Reshaping a nanobody interface against a Kineococcus acetyltransferase

The target was a GNAT family acetyltransferase from Kineococcus, or possibly one domain of it. Its site was largely helical, with a hydrophobic patch beside a cluster of arginines.

Target sequence: MIVRAMAPGDALAVAEFQTRTWDECYADLVPRAYLDAQRVPERFARWSRTLRTGARGCALAEVGGVVVGAVSWVPGELKSLYVAAGHRGSGVADRLLEHAIGTSSSTLWVFRDNARARRFYARHRFSVVDGSERVDAGTGVPEVQMSRP

The starting binder was a nanobody of 124 residues: QVQLQESGGGLEQAGDSLRLSCAASGLSFSGADYGWFRQAPGKEREFVAYIESDDSNTYYTNSVKGRFTISRDNAKNTVYLQMNSLKPEDTAVYYCARFDFFSGSRDEEVYVYWGQGTQVTVSS

In silico complex, binder last:
């Protein structure tokens, strides 16, 4: 397994990875209408813009040249972390999180009902911020903020 | 109310050139990104080329690099795909796409508008 910074040329492969992973892992967490509206073209455009502008730190994990994980962040905030269903529990998420933010203080937003993700972040010393619940504008799904000192 | 109308498709021979046009209406042209996708029979729609609104940076799938060129004419509200050195493998319906970005709570949200497509057929 290799963890490396993304380059603009990775945008298509990462978009394809994210689309498959959301279909596999988020079907019970977000509305079907959201999944149907967010396909490879939409995700490709977003990754391309992010990578082009340098708006976030971005890294990926690959096994045998296949993308199995992706992470993005800004100073003080983890923005996204996705791992392929077949690689969950294999240390990919841990490696990506360490690459992105190491042991630094950080915040993140996670879907309220994503128990797996919340347990993962708790193992990395994140706790739910009391009173933080909001609705994610894109999905319409409740989310909570977590933080670690 | 965004409308994208592709034109310029047709039957060509391998090695020929063809230029596709995509006329855009309904919203401001110059502020959006545009792209071309294609769908061959029995296959999923695939990315071909993309052009940004601001810097006119362009991106291509590997199989068309050096042969295809995307461009835009903001005065004519039109996006072009110049296709040189055509191959039978380029046979597909070609779709113009417009990409709008707007704020979301977690990420930017993207909406894609699609044209109706224009057929390109390349015979050997």
């Amino acid at each position: 397994m290799i963890v490396r910074a993304m380059a603009p040329g990775d945008a298509l492969a990462v978009a394809e990875f994210q689309t498959r992973t959301w279909d596999e892992c988020y079907a019970d967490l977000v509305p079907r209408a959201y999944l149907d509206a967010q396909r490879v073209p939409e995700r490709f455009a977003r990754w391309s813009r992010t990578l082009r502008t340098g708006a976030r730190g971005c890294a990926l994990a690959e096994v045998g040249g296949v993308v199995v994980g992706a992470v993005s962040w800004v100073p003080g905030e983890l923005k996204s972390l996705y791992v392929a269903a077949g690689h969950r529990g294999s240390g990919v998420a841990d490696r990506l999180l360490e690459h992105a933010i190491g042991t630094s203080s950080s915040t993140l937003w996670v879907f309220r009902d994503n128990a797996r993700a919340r347990r993962f972040y708790a193992r990395h010393r994140f706790s739910v911020v009391d009173g933080s619940e909001r609705v994610d504008a894109g999905t319409g799904v409740p989310e909570v903020q977590m933080s670690r000192p | 109310q965004v409308q994208l109308q592709e034109s310029g498709g047709g039957l060509e021979q391998a090695g020929d050139s063809l230029r596709l046009s995509c006329a855009a209406s309904g919203l401001s042209f110059s502020g959006a990104d545009y792209g071309w996708f294609r769908q061959a029979p029995g296959k999923e729609r695939e990315f071909v080329a993309y052009i940004e609104s601001d810097d006119s940076n362009t991106y291509y799938t590997n199989s068309v690099k050096g042969r295809f060129t995307i461009s835009r004419d903001n005065a004519k509200n039109t996006v072009y795909l110049q296709m040189n050195s055509l191959k039978p493998e380029d046979t597909a319906v070609y779709y113009c796409a417009r990409f709008d970005f707007f704020s979301g709570s977690r990420d930017e949200e993207v909406y894609v508008y699609w044209g109706q497509g224009t057929q390109v057929t390349v015979s050997s």

Every structure and every verdict on binding here came from computation, not measurement. Residues are numbered sequentially along each chain, without an antibody scheme.

At the start, the binder's framework residues Phe37, Phe47 and Trp114, together with Tyr50 in CDR2 and Phe99 in CDR3, covered the target's Leu12, Pro41, Phe44 and Ala45. Much of the remaining interface lay between CDR3 and the target's arginines. Each design was made from the best so far, the incumbent, and compared with it.

After Phe101→Ile and Arg106→Asp, both in CDR3, the binder was predicted to bind more loosely. Ile101 still touched target Arg49 but no longer Ala45. Arg106 had contacted target Arg56, Trp109 and Glu143, whereas Asp106 formed salt bridges with target Lys79 and Arg134. This design could not separate the two effects, and the starting binder remained the incumbent.

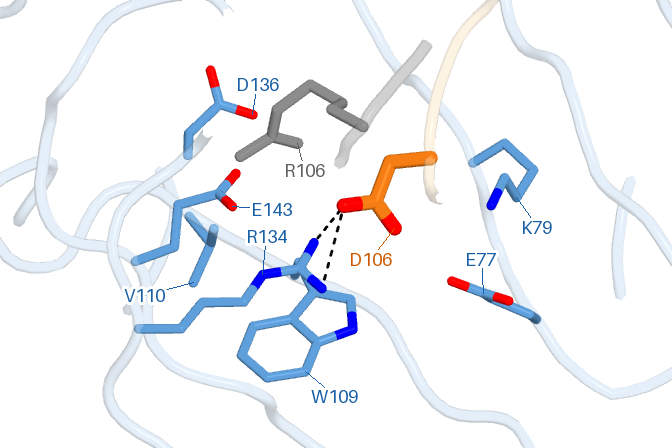
Arg106→Asp, with the old side chain gray, the new one orange, and target residues including Lys79, Trp109, Arg134 and Glu143 blue. Here and below, any dashes link polar atoms that lie close in one sampled model; only those that persist from model to model count as bonds in the text.

The Val112→His variant was modelled against the incumbent, and its binding was judged worse. Valine, late in CDR3, had rested against target Glu42. Histidine kept that contact and added a hydrogen bond, which perhaps failed to repay the cost of burying a larger, more polar group.

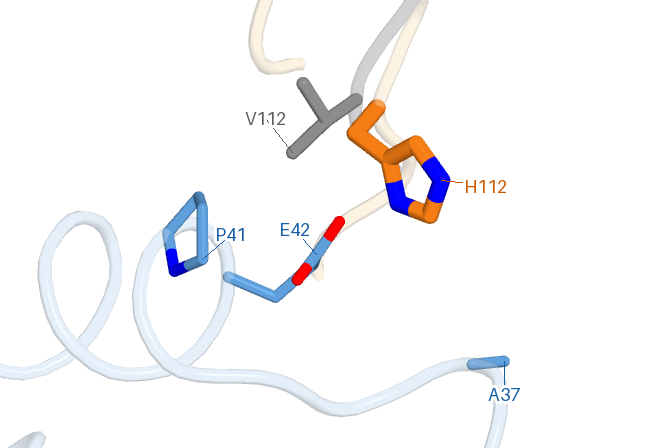
Val112→His beside target Pro41 and Glu42.

Introduced into the incumbent, Asn57→Leu produced essentially no change in predicted binding. The CDR2 asparagine had only grazed target Arg52, while leucine lay against it. The closer contact brought no evident benefit, and the substitution was not kept.

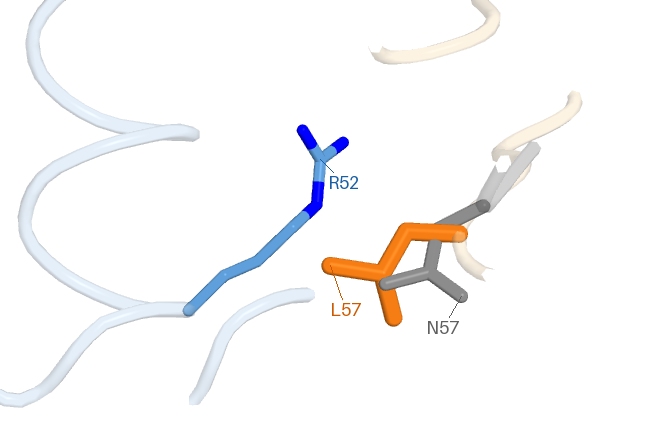
Asn57→Leu beside target Arg52.

The binder with Tyr50→Ile and Asp107→Ile was expected to bind far less avidly than the incumbent. Tyr50 had packed against target Phe44, while Asp107 in CDR3 had touched target Arg46 and formed a salt bridge with Arg56. The variant could not be placed reliably on the target, so its contacts were unknown. Losing the ring, the charge or both may have been responsible.

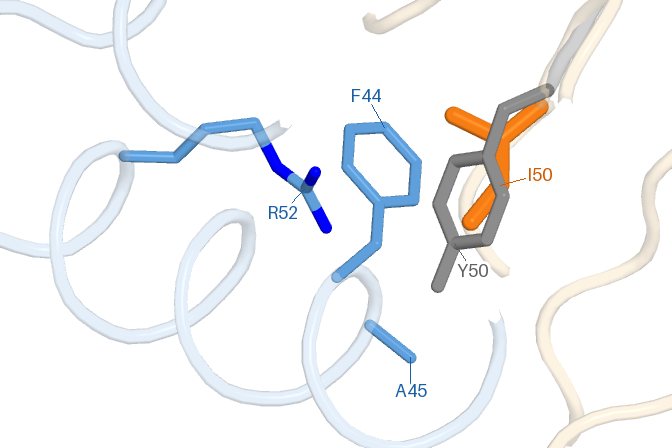
Tyr50→Ile with target Phe44, Ala45 and Arg52.

Carrying Glu108→Tyr in CDR3, the binder was predicted to attach more firmly. Tyrosine gave up glutamate's salt bridge with target Arg49, but kept the packing against it and the backbone hydrogen bond to target Arg46. An aromatic ring can lie favorably along an arginine, which may have been worth more here than pairing charges. This design became the incumbent.

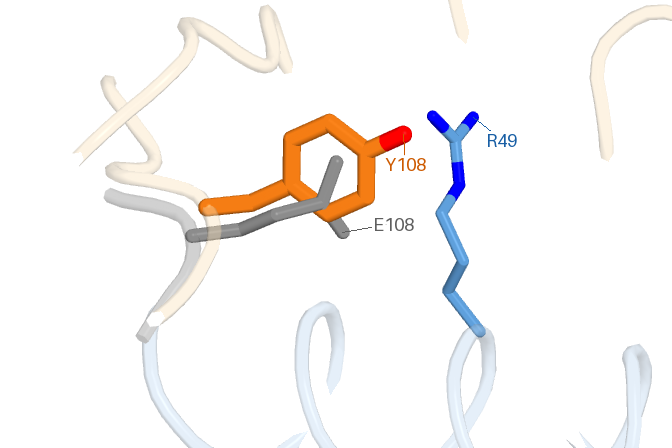
Glu108→Tyr beside target Arg49.

After Val112→Asn, the binder was expected to bind far more loosely. Like histidine, asparagine retained valine's contact with target Glu42 and added a hydrogen bond. Binder Asp33 also gained a salt bridge with target Arg52. Because asparagine is close to valine in size, polarity or shape seemed a likelier problem than bulk.

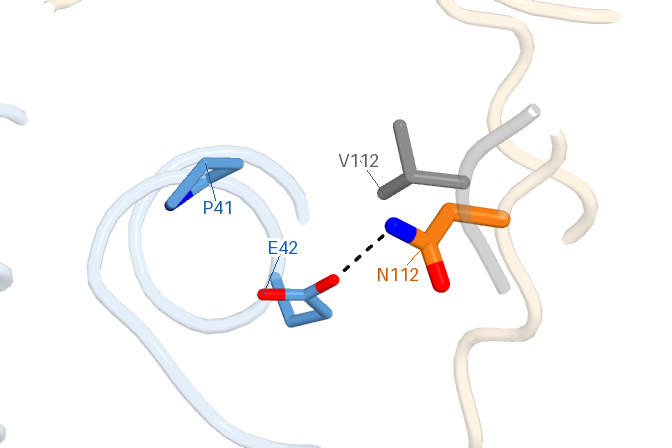
Val112→Asn beside target Pro41 and Glu42.

When the Ser105→Lys variant was compared with the incumbent, its computed binding was judged about equivalent. The CDR3 serine had brushed target Asp136 and Ala137, and lysine found no lasting partner despite the nearby acid. The incumbent stood.

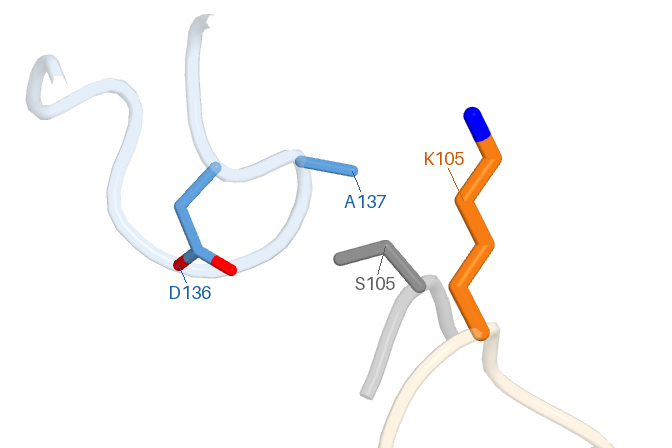
Ser105→Lys with target Asp136 and Ala137.

Introduced at the same position, Ser105→Arg produced no appreciable change in predicted binding. Arginine reached target Arg134 and packed against it, but repulsion between the positive charges may have offset any gain. Serine was retained.

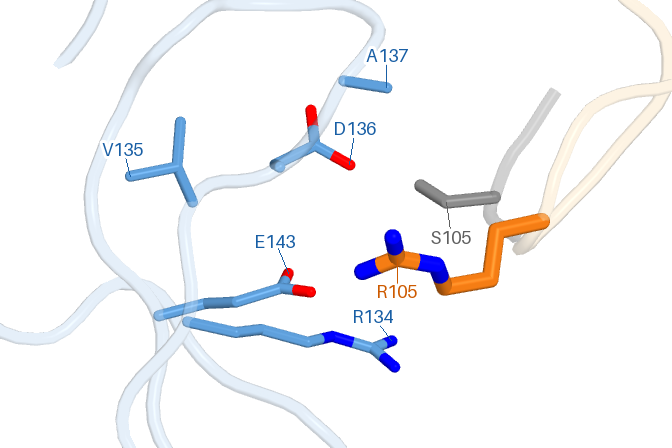
Ser105→Arg with target Arg134, Asp136 and Glu143.

The binder with Val112→Lys was predicted to bind much less avidly than the incumbent. Lysine kept the contact with target Glu42 and formed a salt bridge with it. Elsewhere, binder Asp33 paired with target Arg52, and binder Arg106 lost its packing against target Trp109. As with histidine and asparagine, an added polar interaction seemed a poor exchange for valine's compact, nonpolar surface.

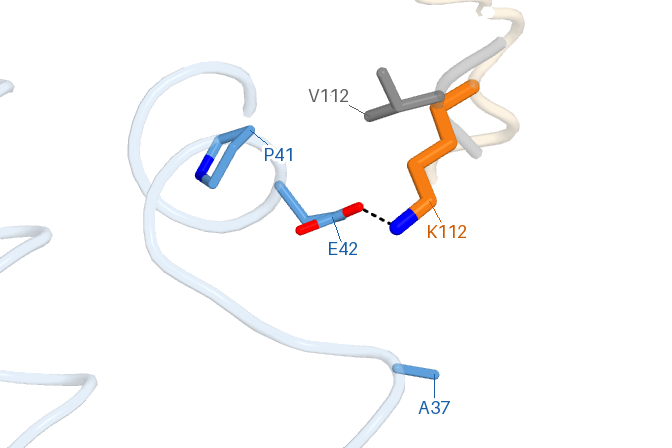
Val112→Lys beside target Pro41 and Glu42.

Carrying Tyr50→Leu and Phe101→Tyr, the binder was expected to attach far less firmly. Tyr101 preserved the contacts with target Ala45 and Arg49. Tyr50, however, had lain against target Phe44 and Ala45, and leucine scarcely reached Phe44. Binder Tyr59 and Phe99 also lost their packing against target Phe44 and Pro41, respectively. Poorer coverage of the hydrophobic patch was a plausible cause, though neither substitution was tested alone.

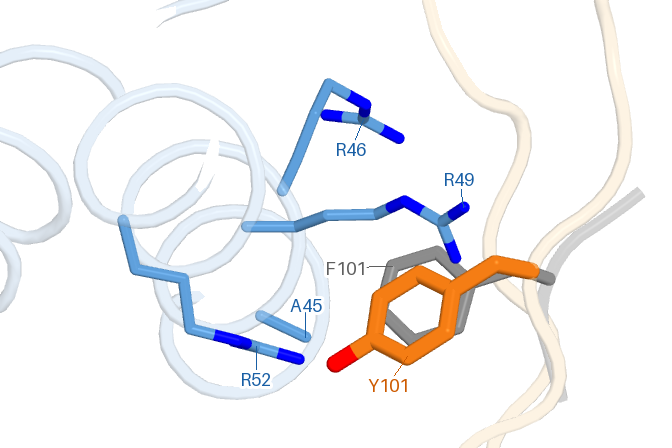
Phe101→Tyr with target Ala45, Arg46, Arg49 and Arg52.

After Glu52→Thr and Phe101→Val, the binder was predicted to bind more tightly. Thr52 in CDR2 stayed against target Arg52 without glutamate's salt bridge, and Val101 touched target Arg49 but no longer Ala45. Meanwhile, binder Tyr108 gained packing against target Thr50 and a hydrogen bond to Thr53. The smaller side chains may have let that tyrosine settle more closely, although neither could be credited separately. Both passed into the new incumbent.

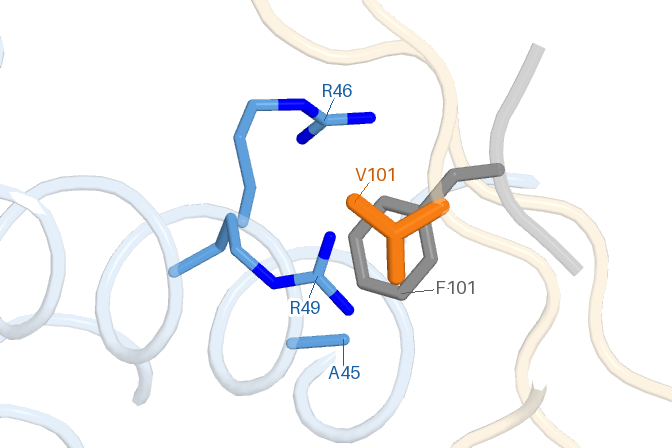
Phe101→Val with target Ala45, Arg46 and Arg49.

The Val110→Ile variant was modelled against this incumbent, and its binding was judged worse. At this CDR3 position, both side chains touched target Glu42, Ala45 and Arg46, so the contacts did not explain the loss. The extra carbon may have crowded an already filled space.

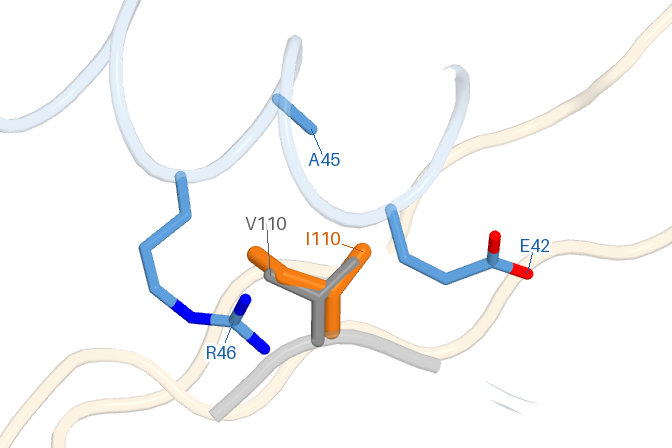
Binder Val110→Ile with target Glu42, Ala45 and Arg46.

Introduced into the incumbent, Asp107→Ala produced a loss in predicted binding. Aspartate had leaned on target Arg46 and formed a salt bridge with Arg56, while alanine hardly reached either. This suggested that the acid's charge, its reach or both mattered between these arginines.

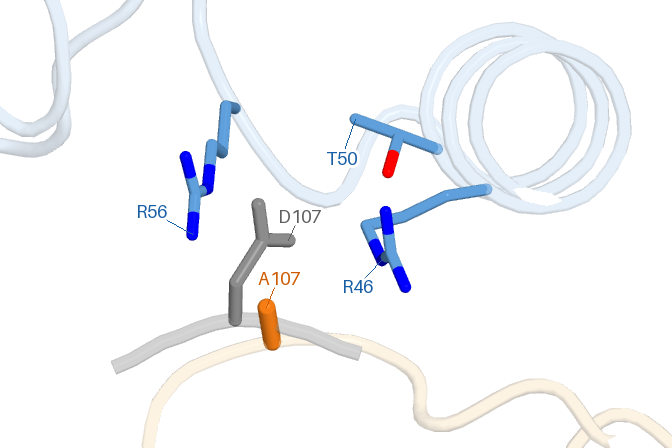
Asp107→Ala with target Arg46, Thr50 and Arg56.

The binder with Arg106→Trp was expected to bind less avidly than the incumbent. Arginine had formed salt bridges with target Asp136 and Glu143, despite lying near the positive Arg134. Tryptophan kept only the backbone hydrogen bond to target Arg56, and its ring apparently offered nothing to replace the charge pairing.

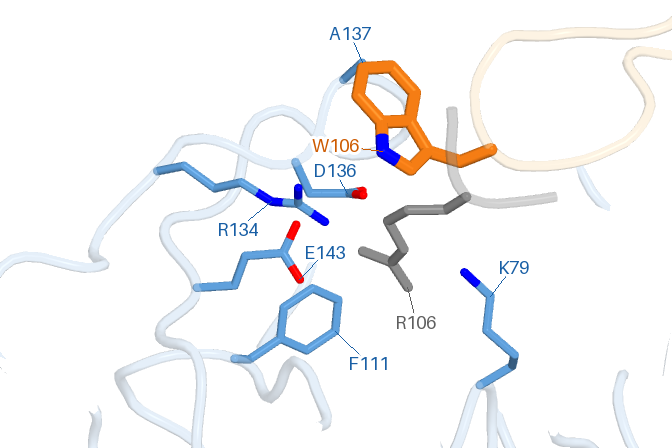
Arg106→Trp with target Lys79, Arg134, Asp136 and Glu143.

Carrying Arg106→Asp, the binder was predicted to attach more firmly. Aspartate kept the backbone hydrogen bond to target Arg56 and traded arginine's salt bridges for pairing with target Lys79. It also removed the like-charge encounter with target Arg134, though it introduced one with Glu77. This design became the incumbent. The same substitution had fared worse alongside Phe101→Ile, so either that partner had masked its value or the intervening changes had altered its setting.

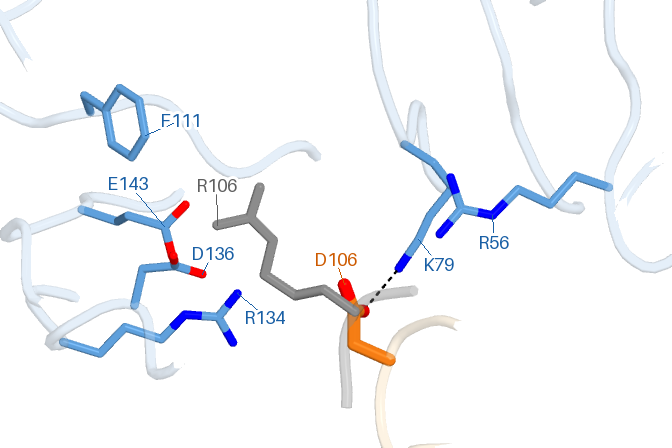
Arg106→Asp with target Arg56, Lys79, Arg134, Asp136 and Glu143.

After Asp106→Pro, the binder was expected to bind far more loosely. The backbone hydrogen bond to target Arg56 survived, but the salt bridge with Lys79 disappeared, and binder Tyr59 lost its hydrogen bond to target Ser48. Like tryptophan, proline had no charge to offer, and its rigidity may also have strained the loop.

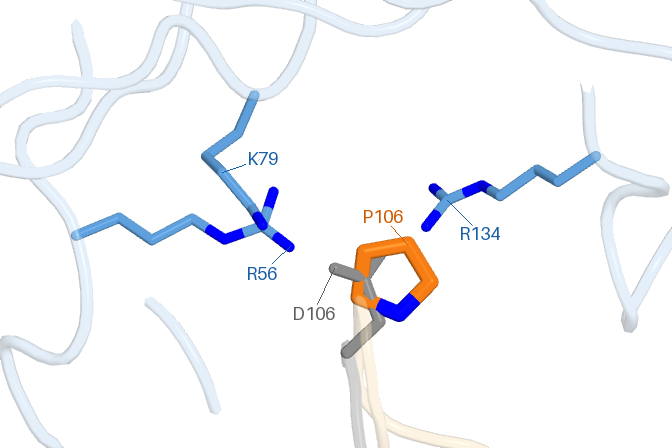
Asp106→Pro with target Arg56, Lys79 and Arg134.

The Asp54→His variant was compared with the incumbent, and its computed binding was judged far worse. The CDR2 aspartate had formed a salt bridge with target Arg52, whereas histidine made no persistent contact. The hydrogen bond from binder Tyr59 to target Ser48 was again lost. With binder Glu52 already replaced, Asp54 may have been especially valuable as a partner for that arginine.

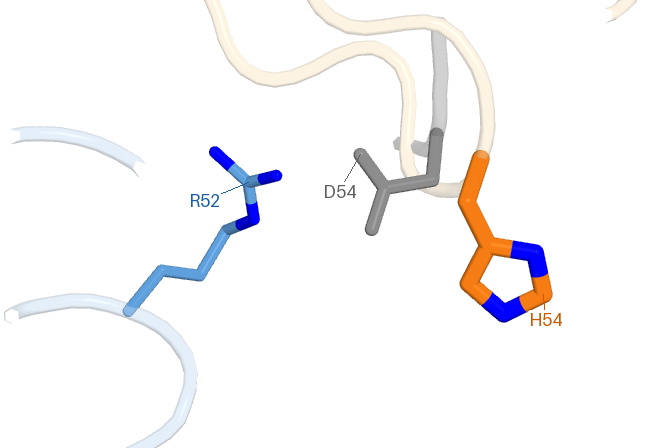
Asp54→His beside target Arg52.

The best design overall carried Glu52→Thr, Phe101→Val, Arg106→Asp and Glu108→Tyr. It was predicted to bind far better than the starting nanobody, and its interface was modelled with confidence.

Final sequence: QVQLQESGGGLEQAGDSLRLSCAASGLSFSGADYGWFRQAPGKEREFVAYITSDDSNTYYTNSVKGRFTISRDNAKNTVYLQMNSLKPEDTAVYYCARFDVFSGSDDYEVYVYWGQGTQVTVSS

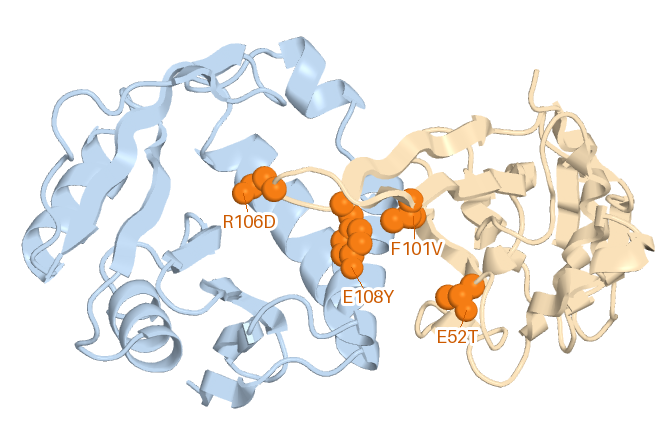
The final complex, with the target pale blue, the binder pale orange and the side chains that differ from the start as orange spheres.

Taken together, the predictions favored an aromatic cover over the target's hydrophobic patch around Pro41 and Phe44, supplied by binder Phe37, Phe47, Tyr50, Tyr59, Phe99 and Trp114. Of these, only Tyr50 was varied, always with a second substitution, and both designs with an aliphatic residue there fared far worse. Against the target's basic residues, the predictions favored well-placed aspartates: binder Asp54 facing target Arg52, Asp106 facing target Lys79, and Asp107 facing target Arg46 and Arg56. Binder Asp33, never varied, paired with target Arg49 in the final model.

Elsewhere on the binder, they favored tyrosine at 108, lying along target Arg49 and reaching Thr50 and Thr53, the smaller Thr52 and Val101 as a pair, and compact valines at 110 and 112. Positions 57 and 105 were indifferent to the changes tried. The changes to avoid were removing the charge at 54, 106 or 107, enlarging 110, and putting a polar or charged side chain at 112, even when it offered a new bond to target Glu42.